# Shaping a minibinder for ATP synthase mitochondrial F1 complex assembly factor 1

Target, ATP synthase mitochondrial F1 complex assembly factor 1: MCLWSLGRYLPMFVLPVQVGTLGSYNMILQYVDTKSVLFTSVHSFKSHGMEKSPPYFILTFYGELLKQKNIVLVRGDIVNPKDVSKVNANKLMEHTVKFYSDINLYKWVDRFNNRPREFEFEDFKRKCKHVLEE

Starting minibinder: MKKEEEEEETKKDLKKEDEDDEELRKLLEKLLKDPGEDTVWMFFFPKGFSSKQEKELRYLKKFFKELLQ

The predicted pose of the binder on its target:
């Protein structure tokens, strides 16, 4: 179970972001190489396409110590702090790692990429509430 | 002879641990180079989290606290 390998084959996913009491919006993520993940809002993605959507948040993975210490360092850079709070950035980071590394959660990422017609976002949120609301 | 062998293994383990710590320190310095106010980070343990990893995490947090000052 390797975070880098899954991102190569399952490069895209969607995660909800909670905005106070007003509700939530959705971020779409995309691995752009073996080490980097770009996040943009679904709204921006629908309006401009992936290439014209500026990133709101960027994850970078550092695996140099994986073999020796079983450690992957993960850094997140908030590009748009007006739209992505530090709390939400931490959640996006933690949830991305969980969904790509947990065998029980990875099935949702696989469904999104390989069987998108079977991926229902409200069902996803309901069944993964215990993870998404941490 | 047996004692000498144990001491050599201990020295080898300590030397490897020092090299691993230096590698970790260099990676942490690279990771935290130019940290902005808008930066978050975490550690991920792909093979699982145990008491060994708990000790590693405490050490890493101490390093991060020093580097973020």
């Amino acid at each position: 179970m390797c975070l880098w390998s899954l991102g190569r084959y399952l490069p895209m996913f969607v995660l909800p972001v909670q905005v106070g009491t007003l509700g939530s919006y959705n971020m779409i993520l995309q691995y752009v190489d073996t080490k980097s993940v770009l996040f943009t809002s679904v709204h921006s993605f629908k309006s401009h396409g992936m290439e014209k959507s500026p990133p709101y948040f960027i994850l970078t993975f550092y695996g140099e110590l994986l073999k020796q210490k079983n450690i992957v360092l993960v850094r997140g850079d908030i590009v748009n702090p007006k739209d992505v709070s530090k709390v939400n950035a931490n959640k996006l980071m933690e949830h991305t790692v969980k969904f790509y590394s947990d065998i029980n959660l990875y099935k949702w990422v696989d469904r999104f990429n390989n069987r998108p017609r079977e991926f229902e976002f409200e069902d996803f949120k309901r069944k993964c509430k215990h993870v998404l609301e941490e | 002879m047996k004692k000498e062998e144990e001491e050599e293994e201990t020295k080898k383990d300590l030397k490897k641990e020092d090299e691993d710590d230096e590698e970790l320190r260099k990676l942490l310095e690279k990771l935290l180079k130019d940290p902005g106010e808008d930066t978050v980070w975490m550690f991920f343990f792909p093979k699982g989290f145990s008491s060994k990893q708990e000790k590693e995490l405490r050490y890493l947090k101490k390093f991060f606290k020093e580097l973020l000052q």

All structures and binding effects here were computed rather than measured, and could be mistaken.

## The binder's strand and its flanking loops

The first variant was E37→G/V40→T/P46→L. Binder E37 had hydrogen-bonded to target K86, V40 had filled a pocket lined by target F57, G76, K86, A89, N90 and M93, and P46 had rested against target L66, N70 and V72. The prediction flagged a large affinity loss. No reliable bound structure emerged, so the damage could not be traced to any one substitution. The starting design remained the reference, the best so far and the basis for the next variant.

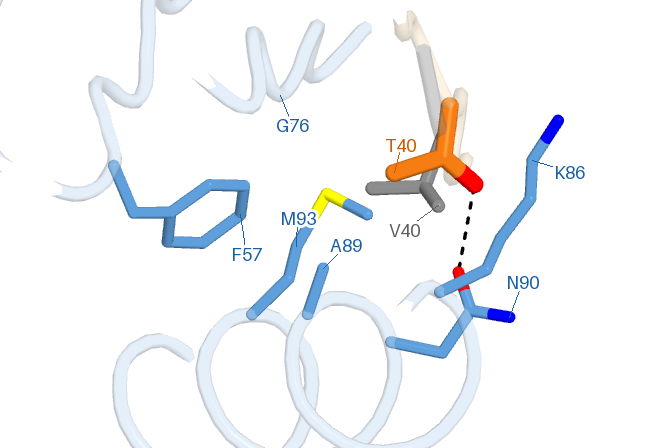
V40→T beside target F57, A89 and M93, with the old side chain gray, the new one orange and target residues blue. Here and below, any dashes link polar atoms that lie close in one sampled model; a bond that most other predictions lack is treated as absent in the text.

Next came L27→F/P46→G. L27, in the binder's first helix, had touched target E64 and L65, while P46 sat in the loop after the strand. Binding was likely to be poorer. Again the complex could not be modelled with confidence. Replacing rigid proline with flexible glycine may have loosened the loop, though the bulkier F27 could also have interfered.

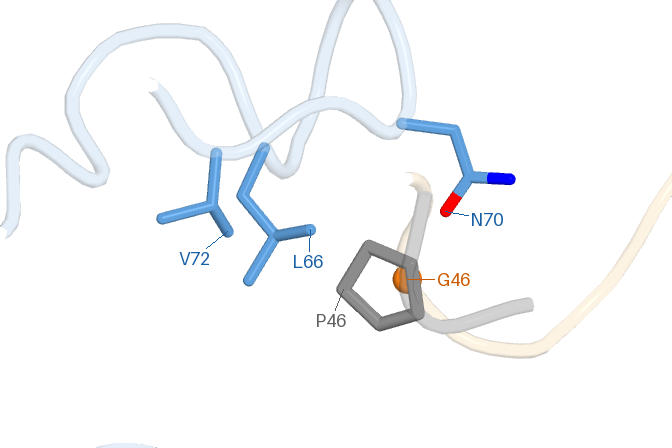
P46→G beside target L66, N70 and V72.

## The second helix and the strand's side chains

E56→L replaced a glutamate in the binder's second helix that had formed a salt bridge with target K69. Predicted binding improved, and this variant became the reference. L56 settled against target I71, which binder F43 now reached too. A cluster of nonpolar side chains around I71 was probably worth more than the salt bridge, whose charges water could also satisfy.

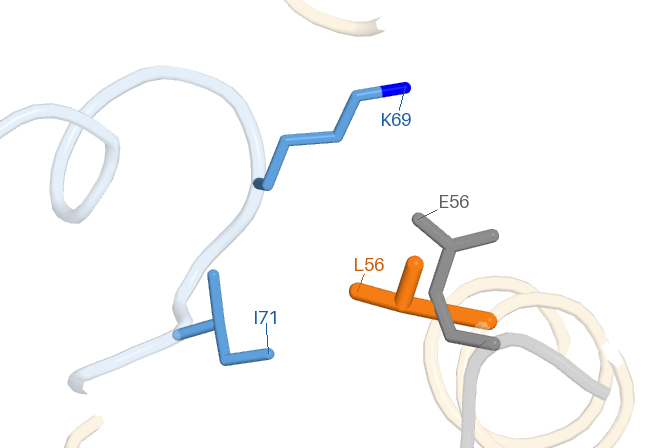
E56→L beside target K69 and I71.

K16→L/F44→T paired a first-helix position that made no lasting target contact with a strand position whose ring had touched target W4, F61, V72, V74 and V97. Modelled binding persisted essentially unchanged, and the reference stayed. T44 kept the backbone hydrogen bond to target V72 and side-chain contact with V72 and V97. Threonine suits strands, which may have offset the loss of the ring.

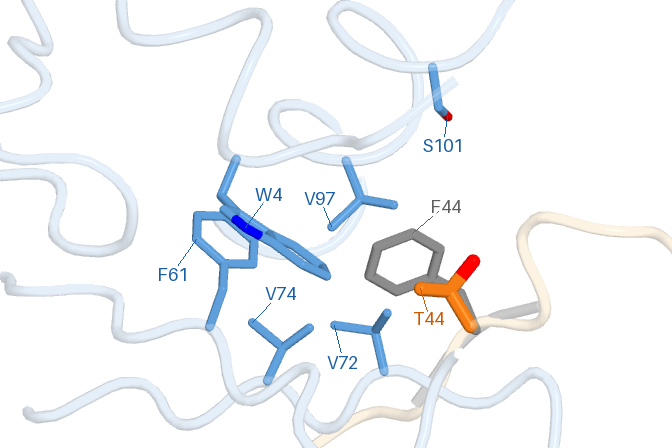
F44→T among target W4, F61, V72, V74 and V97.

In E23→M/W41→F, the old first-helix glutamate had lain against target L65 and the strand tryptophan against target R75. The calculation pointed to an affinity gain, and both substitutions were carried forward. M23 touched target E64 as well as L65, F41 stayed on R75, and the backbones of binder K33 and E37 bonded to target R75 and K86, respectively. Methionine plausibly suited a leucine neighbor better than a charged residue had, but neither substitution was tried alone.

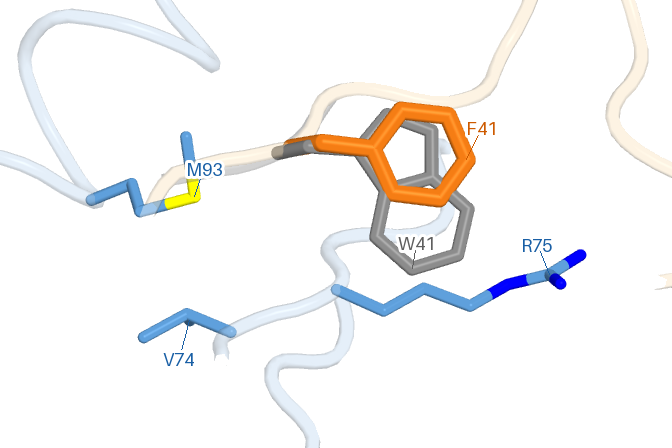
W41→F beside target V74, R75 and M93.

## The target's surface from L65 to I78

L24→I/F44→Y/P46→A changed a helix leucine touching target L65 and K69, the strand phenylalanine, and the proline touching target W4, L66, N70 and V72. Binding was expected to be weaker. I24 lost L65, Y44 exchanged target W4 for F61, and A46 gained backbone hydrogen bonds to N70 but lost the proline's snug fit. Those bonds apparently did not make up for the combined losses.

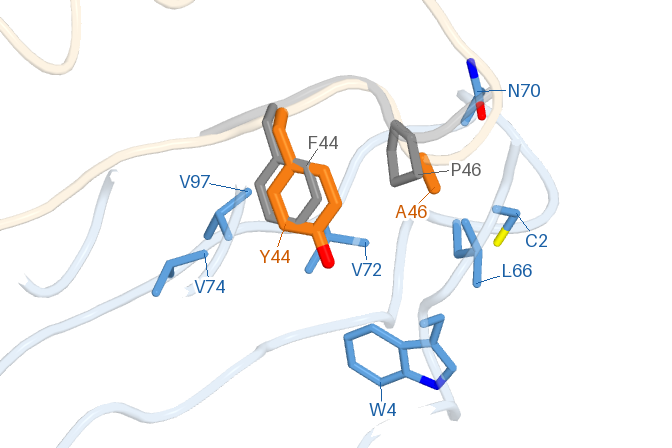
F44→Y/P46→A near target W4, L66, N70, V72 and V97.

D21→R/D38→E altered a first-helix aspartate that had paired with target K69, and a loop aspartate that had bonded to the backbone of target I78 while touching I78 and P81. Computed binding declined. E38 kept the backbone bond but lost its other contact with I78, and R21 found no stable partner. Putting a positive charge where a negative one had met a lysine was a plausible cause.

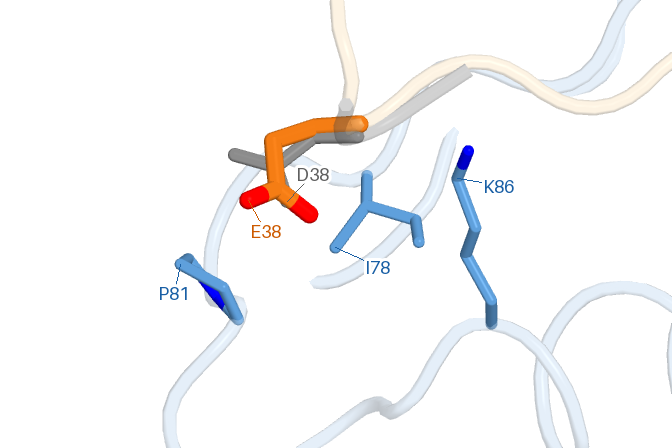
D38→E beside target I78, P81 and K86.

K2→N/V40→I combined a residue away from the interface with the valine in the pocket by target F57 and M93. The model suggested stronger binding, making this the new reference. I40 kept the backbone bond to target G76 and most of the pocket contacts, while binder T39 gained a hydrogen bond to target D77. Since N2 also stayed clear of the target, isoleucine's extra carbon filling the pocket was the likelier explanation, although it was not isolated.

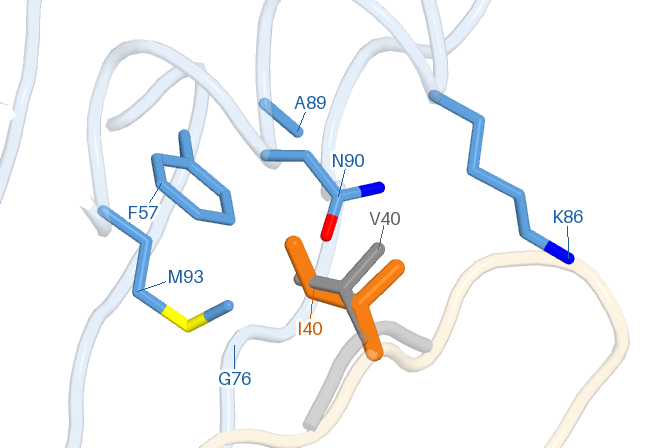
V40→I among target F57, G76, A89, N90 and M93.

## The strand's far end

F44→Y, on its own, added a hydroxyl to the ring lying against target W4, V72, V74 and V97. It was flagged as a possible affinity loss. Y44 hydrogen-bonded to target S101 but left W4 and V74. The hydroxyl may have drawn the ring into a less favorable position. Threonine had shed those same contacts with no apparent net cost, however, so their loss was not the whole explanation.

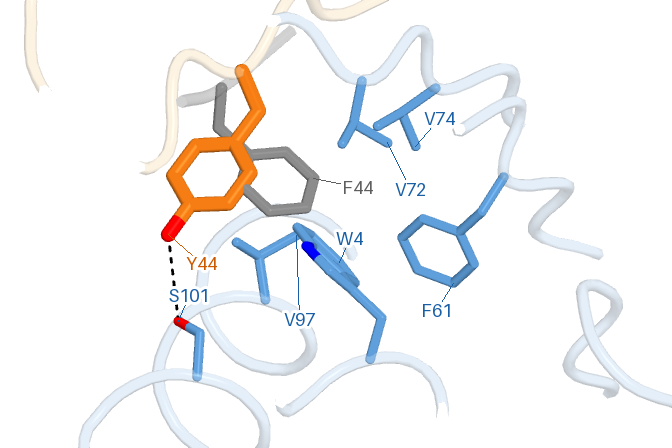
F44→Y among target W4, V72, V74, V97 and S101.

M23→L/L28→Y/F44→V changed the same phenylalanine along with first-helix residues resting on target L65 and L73, respectively. Predicted binding was much poorer. L23 held on to L65, but Y28 had no consistent contact, V44's side chain reached only target V97, and binder L24 lost target L65 and K69. The bulky tyrosine may have disturbed the helix's fit while the strand also lost contact.

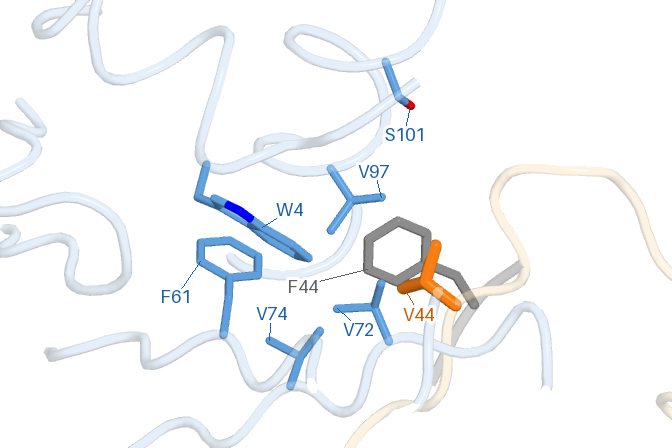
F44→V among target W4, V72, V74 and V97.

F43→L changed only the strand residue spanning target I71 and L73. Modelled binding fell sharply. L43 merely grazed those residues, and nearby binder F44, P46 and K47 lost contacts too. Leucine is also hydrophobic, so this site probably needed the breadth and shape of the aromatic ring.

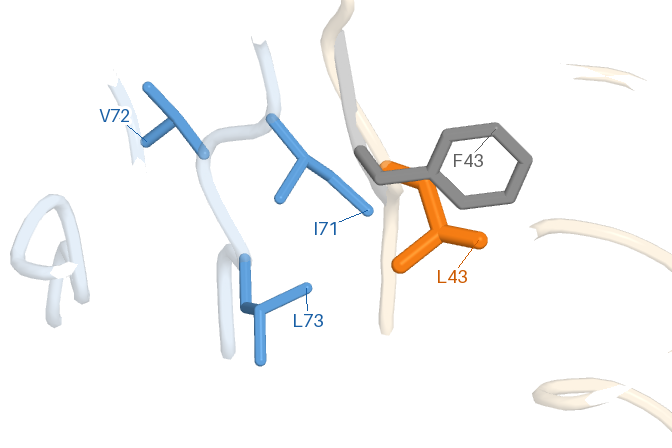
F43→L beside target I71, V72 and L73.

In L24→W/F44→V/F45→S, the leucine had touched target L65 and K69, F44 its usual patch around target V72 and V97, and F45 target N70 and I71. Binding was expected to weaken greatly. W24 reached L65 and I71, V44's side chain again met only V97, and S45 traded the ring's contacts for hydrogen bonds to N70. Removing neighboring aromatic rings probably cost more than these bonds returned, and the tryptophan may have shifted the first helix, which lost contacts elsewhere.

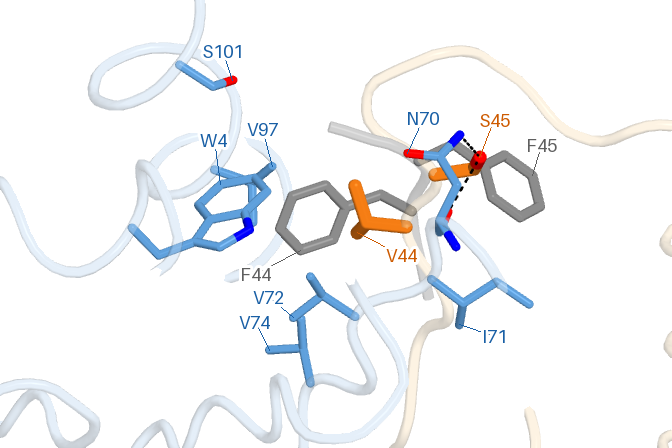
F44→V/F45→S near target N70, I71, V72 and V97.

## Around target I78 and N70

D38→N/F44→Y removed the charge from the loop residue bonded to target I78 and revisited the ring by target W4 and V74. The prediction indicated an affinity loss. N38 kept its backbone bond and added contact with target P81, while Y44 again bonded to target S101 and left W4 and V74. The tyrosine alone had behaved similarly, so this said little about asparagine.

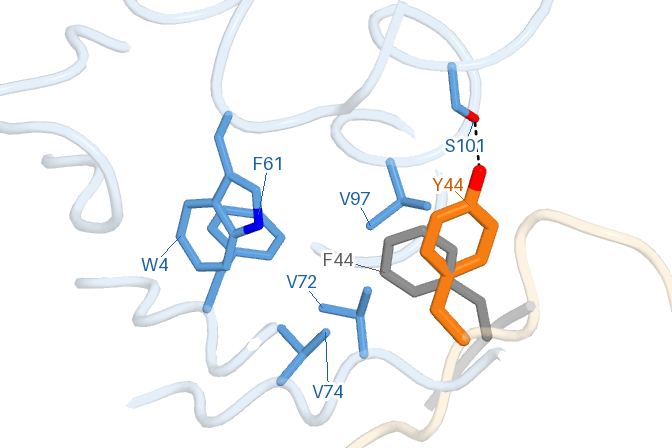
F44→Y near target W4, V74, V97 and S101.

M23→Y/D38→Y/K47→L replaced the methionine on target L65, the aspartate on target I78, and a loop lysine touching target C2 and N70. Binding was likely to be worse. Both tyrosines kept their predecessors' partners, and Y38 added target P81. L47 retained its backbone bond to N70 but lost C2, and binder K30 left target Y62. These modest changes did not clearly explain the decline.

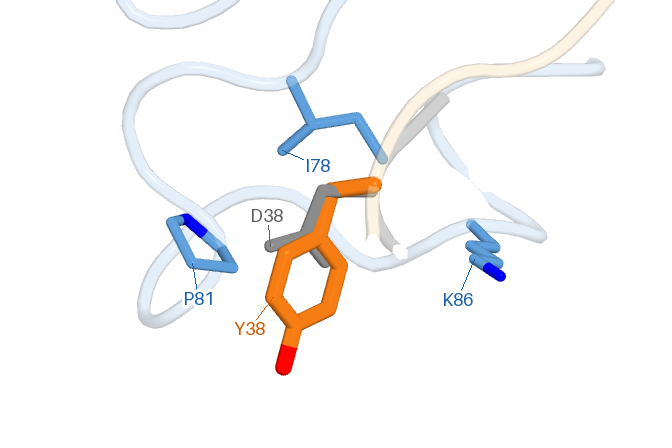
D38→Y beside target I78, P81 and K86.

## The helices and the patch at target I71 and L73

F43→M/L60→F altered the ring across target I71 and L73 and a second-helix leucine that also touched I71. Computed binding dropped steeply. M43 still reached both target residues, but F60 made no sustained contact. Flexible methionine may have been a poor stand-in for a flat ring, and F60 may have been too bulky for the leucine's place.

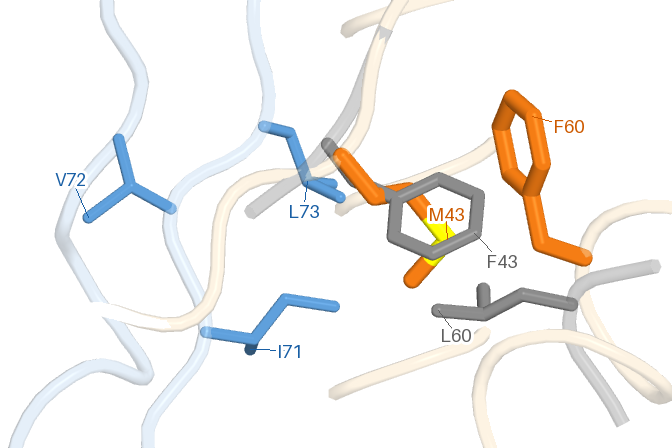
F43→M/L60→F beside target I71, V72 and L73.

K12→A trimmed a first-helix lysine with no regular target partner. Predicted binding stayed about the same, and the substitution was not kept. A12 made no lasting contact either, consistent with a position outside the interface.

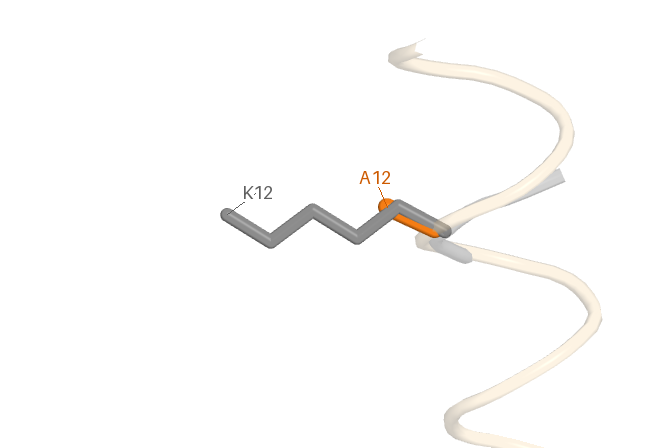
K12→A, with the old binder laid onto the new pose and no target residue close enough to draw.

L27→V/F43→I changed a helix leucine touching target Y62, E64, L65 and L73, together with the ring on target I71 and L73. The model flagged a likely affinity loss. The shorter V27 reached only L65, while I43 kept both partners. Lost reach from the helix and the missing aromatic ring could each have contributed.

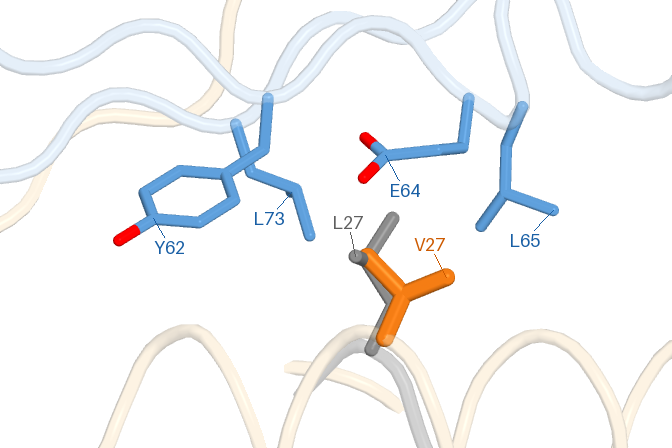
L27→V beside target Y62, E64, L65 and L73.

## The loops on either side of the strand

P46→T/L60→V replaced the proline nestled among target W4, L66, N70, I71 and V72, and shortened the leucine on I71. Binding was expected to be far poorer. No dependable complex was obtained. Every variant replacing P46 had fared worse, suggesting that its ring helped shape this loop, although it was never changed alone.

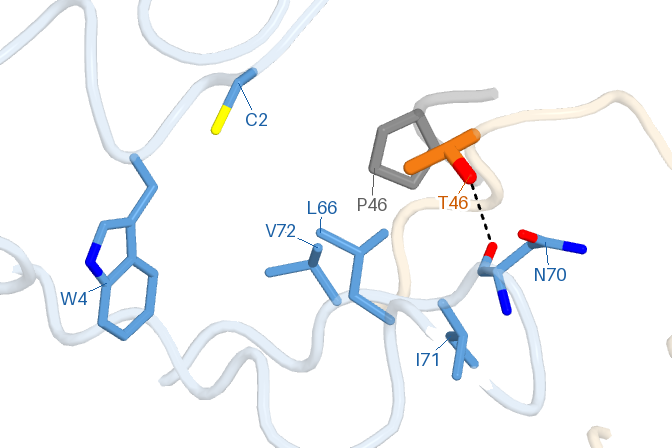
P46→T among target W4, L66, N70, I71 and V72.

P35→H/F44→Y/G48→P changed a loop proline that only brushed target R75, the ring on target W4, V72, V74 and V97, and a loop glycine whose backbone bonded to target N70. Predicted binding improved, and all three substitutions were kept. H35 remained marginal, and P48 lost the bond to N70, but binder Q53 formed one instead. This time Y44 held V74 and reached target F61, with no bond to target S101. Because tyrosine alone had been unfavorable, the gain probably depended on the loop substitutions, perhaps through P48 stiffening its surroundings.

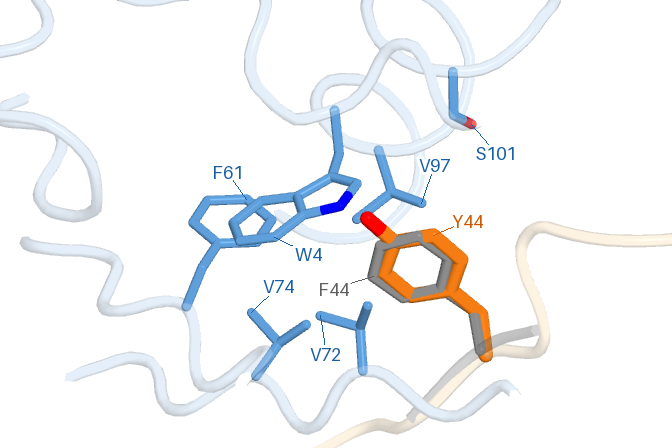
F44→Y among target F61, V72, V74 and V97.

## The complete interface

That last variant was the best overall, with a confidently modelled interface and predicted binding far better than the start's. It carried K2→N/E23→M/P35→H/V40→I/W41→F/F44→Y/G48→P/E56→L.

Final minibinder: MNKEEEEEETKKDLKKEDEDDEMLRKLLEKLLKDHGEDTIFMFYFPKPFSSKQEKLLRYLKKFFKELLQ

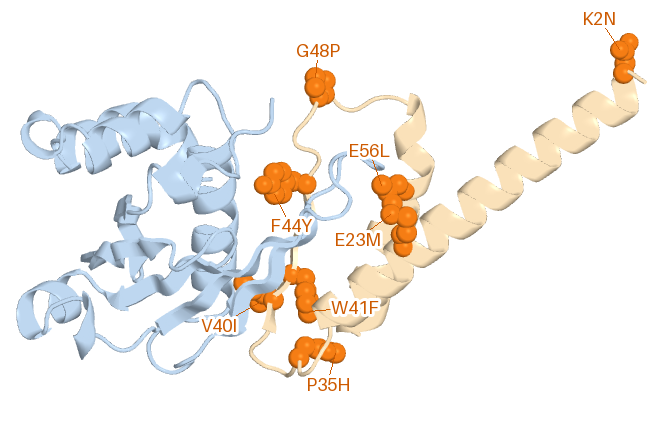
The final complex, with the target pale blue, the binder pale orange and side chains that differ from the start as orange spheres.

The predictions favor a binder strand running along the target's own, with backbone bonds from binder positions 38, 40, 42 and 44 to target I78, G76, V74 and V72. On that frame, they favor isoleucine at 40 for the pocket by target F57 and M93, and above all phenylalanine at 43 across target I71 and L73. Binder M42, never varied, supplied a nonpolar contact with target M93 and V97. Position 44 depended on context: phenylalanine served, threonine seemed tolerated, and tyrosine prevailed only alongside H35 and P48.

Around the strand, the preferred designs kept binder F45 and P46 by target N70 and I71, with M23, L24 and L27 covering target L65 and L31 on target L73. They used leucine at 56 and 60 beside target K69 and I71.

The predictions argue most directly against a nonaromatic residue at 43. Evidence from combined substitutions also discourages replacing P46, resizing the helix leucines, reversing the charge at 21, or giving up close nonpolar contact for a new hydrogen bond.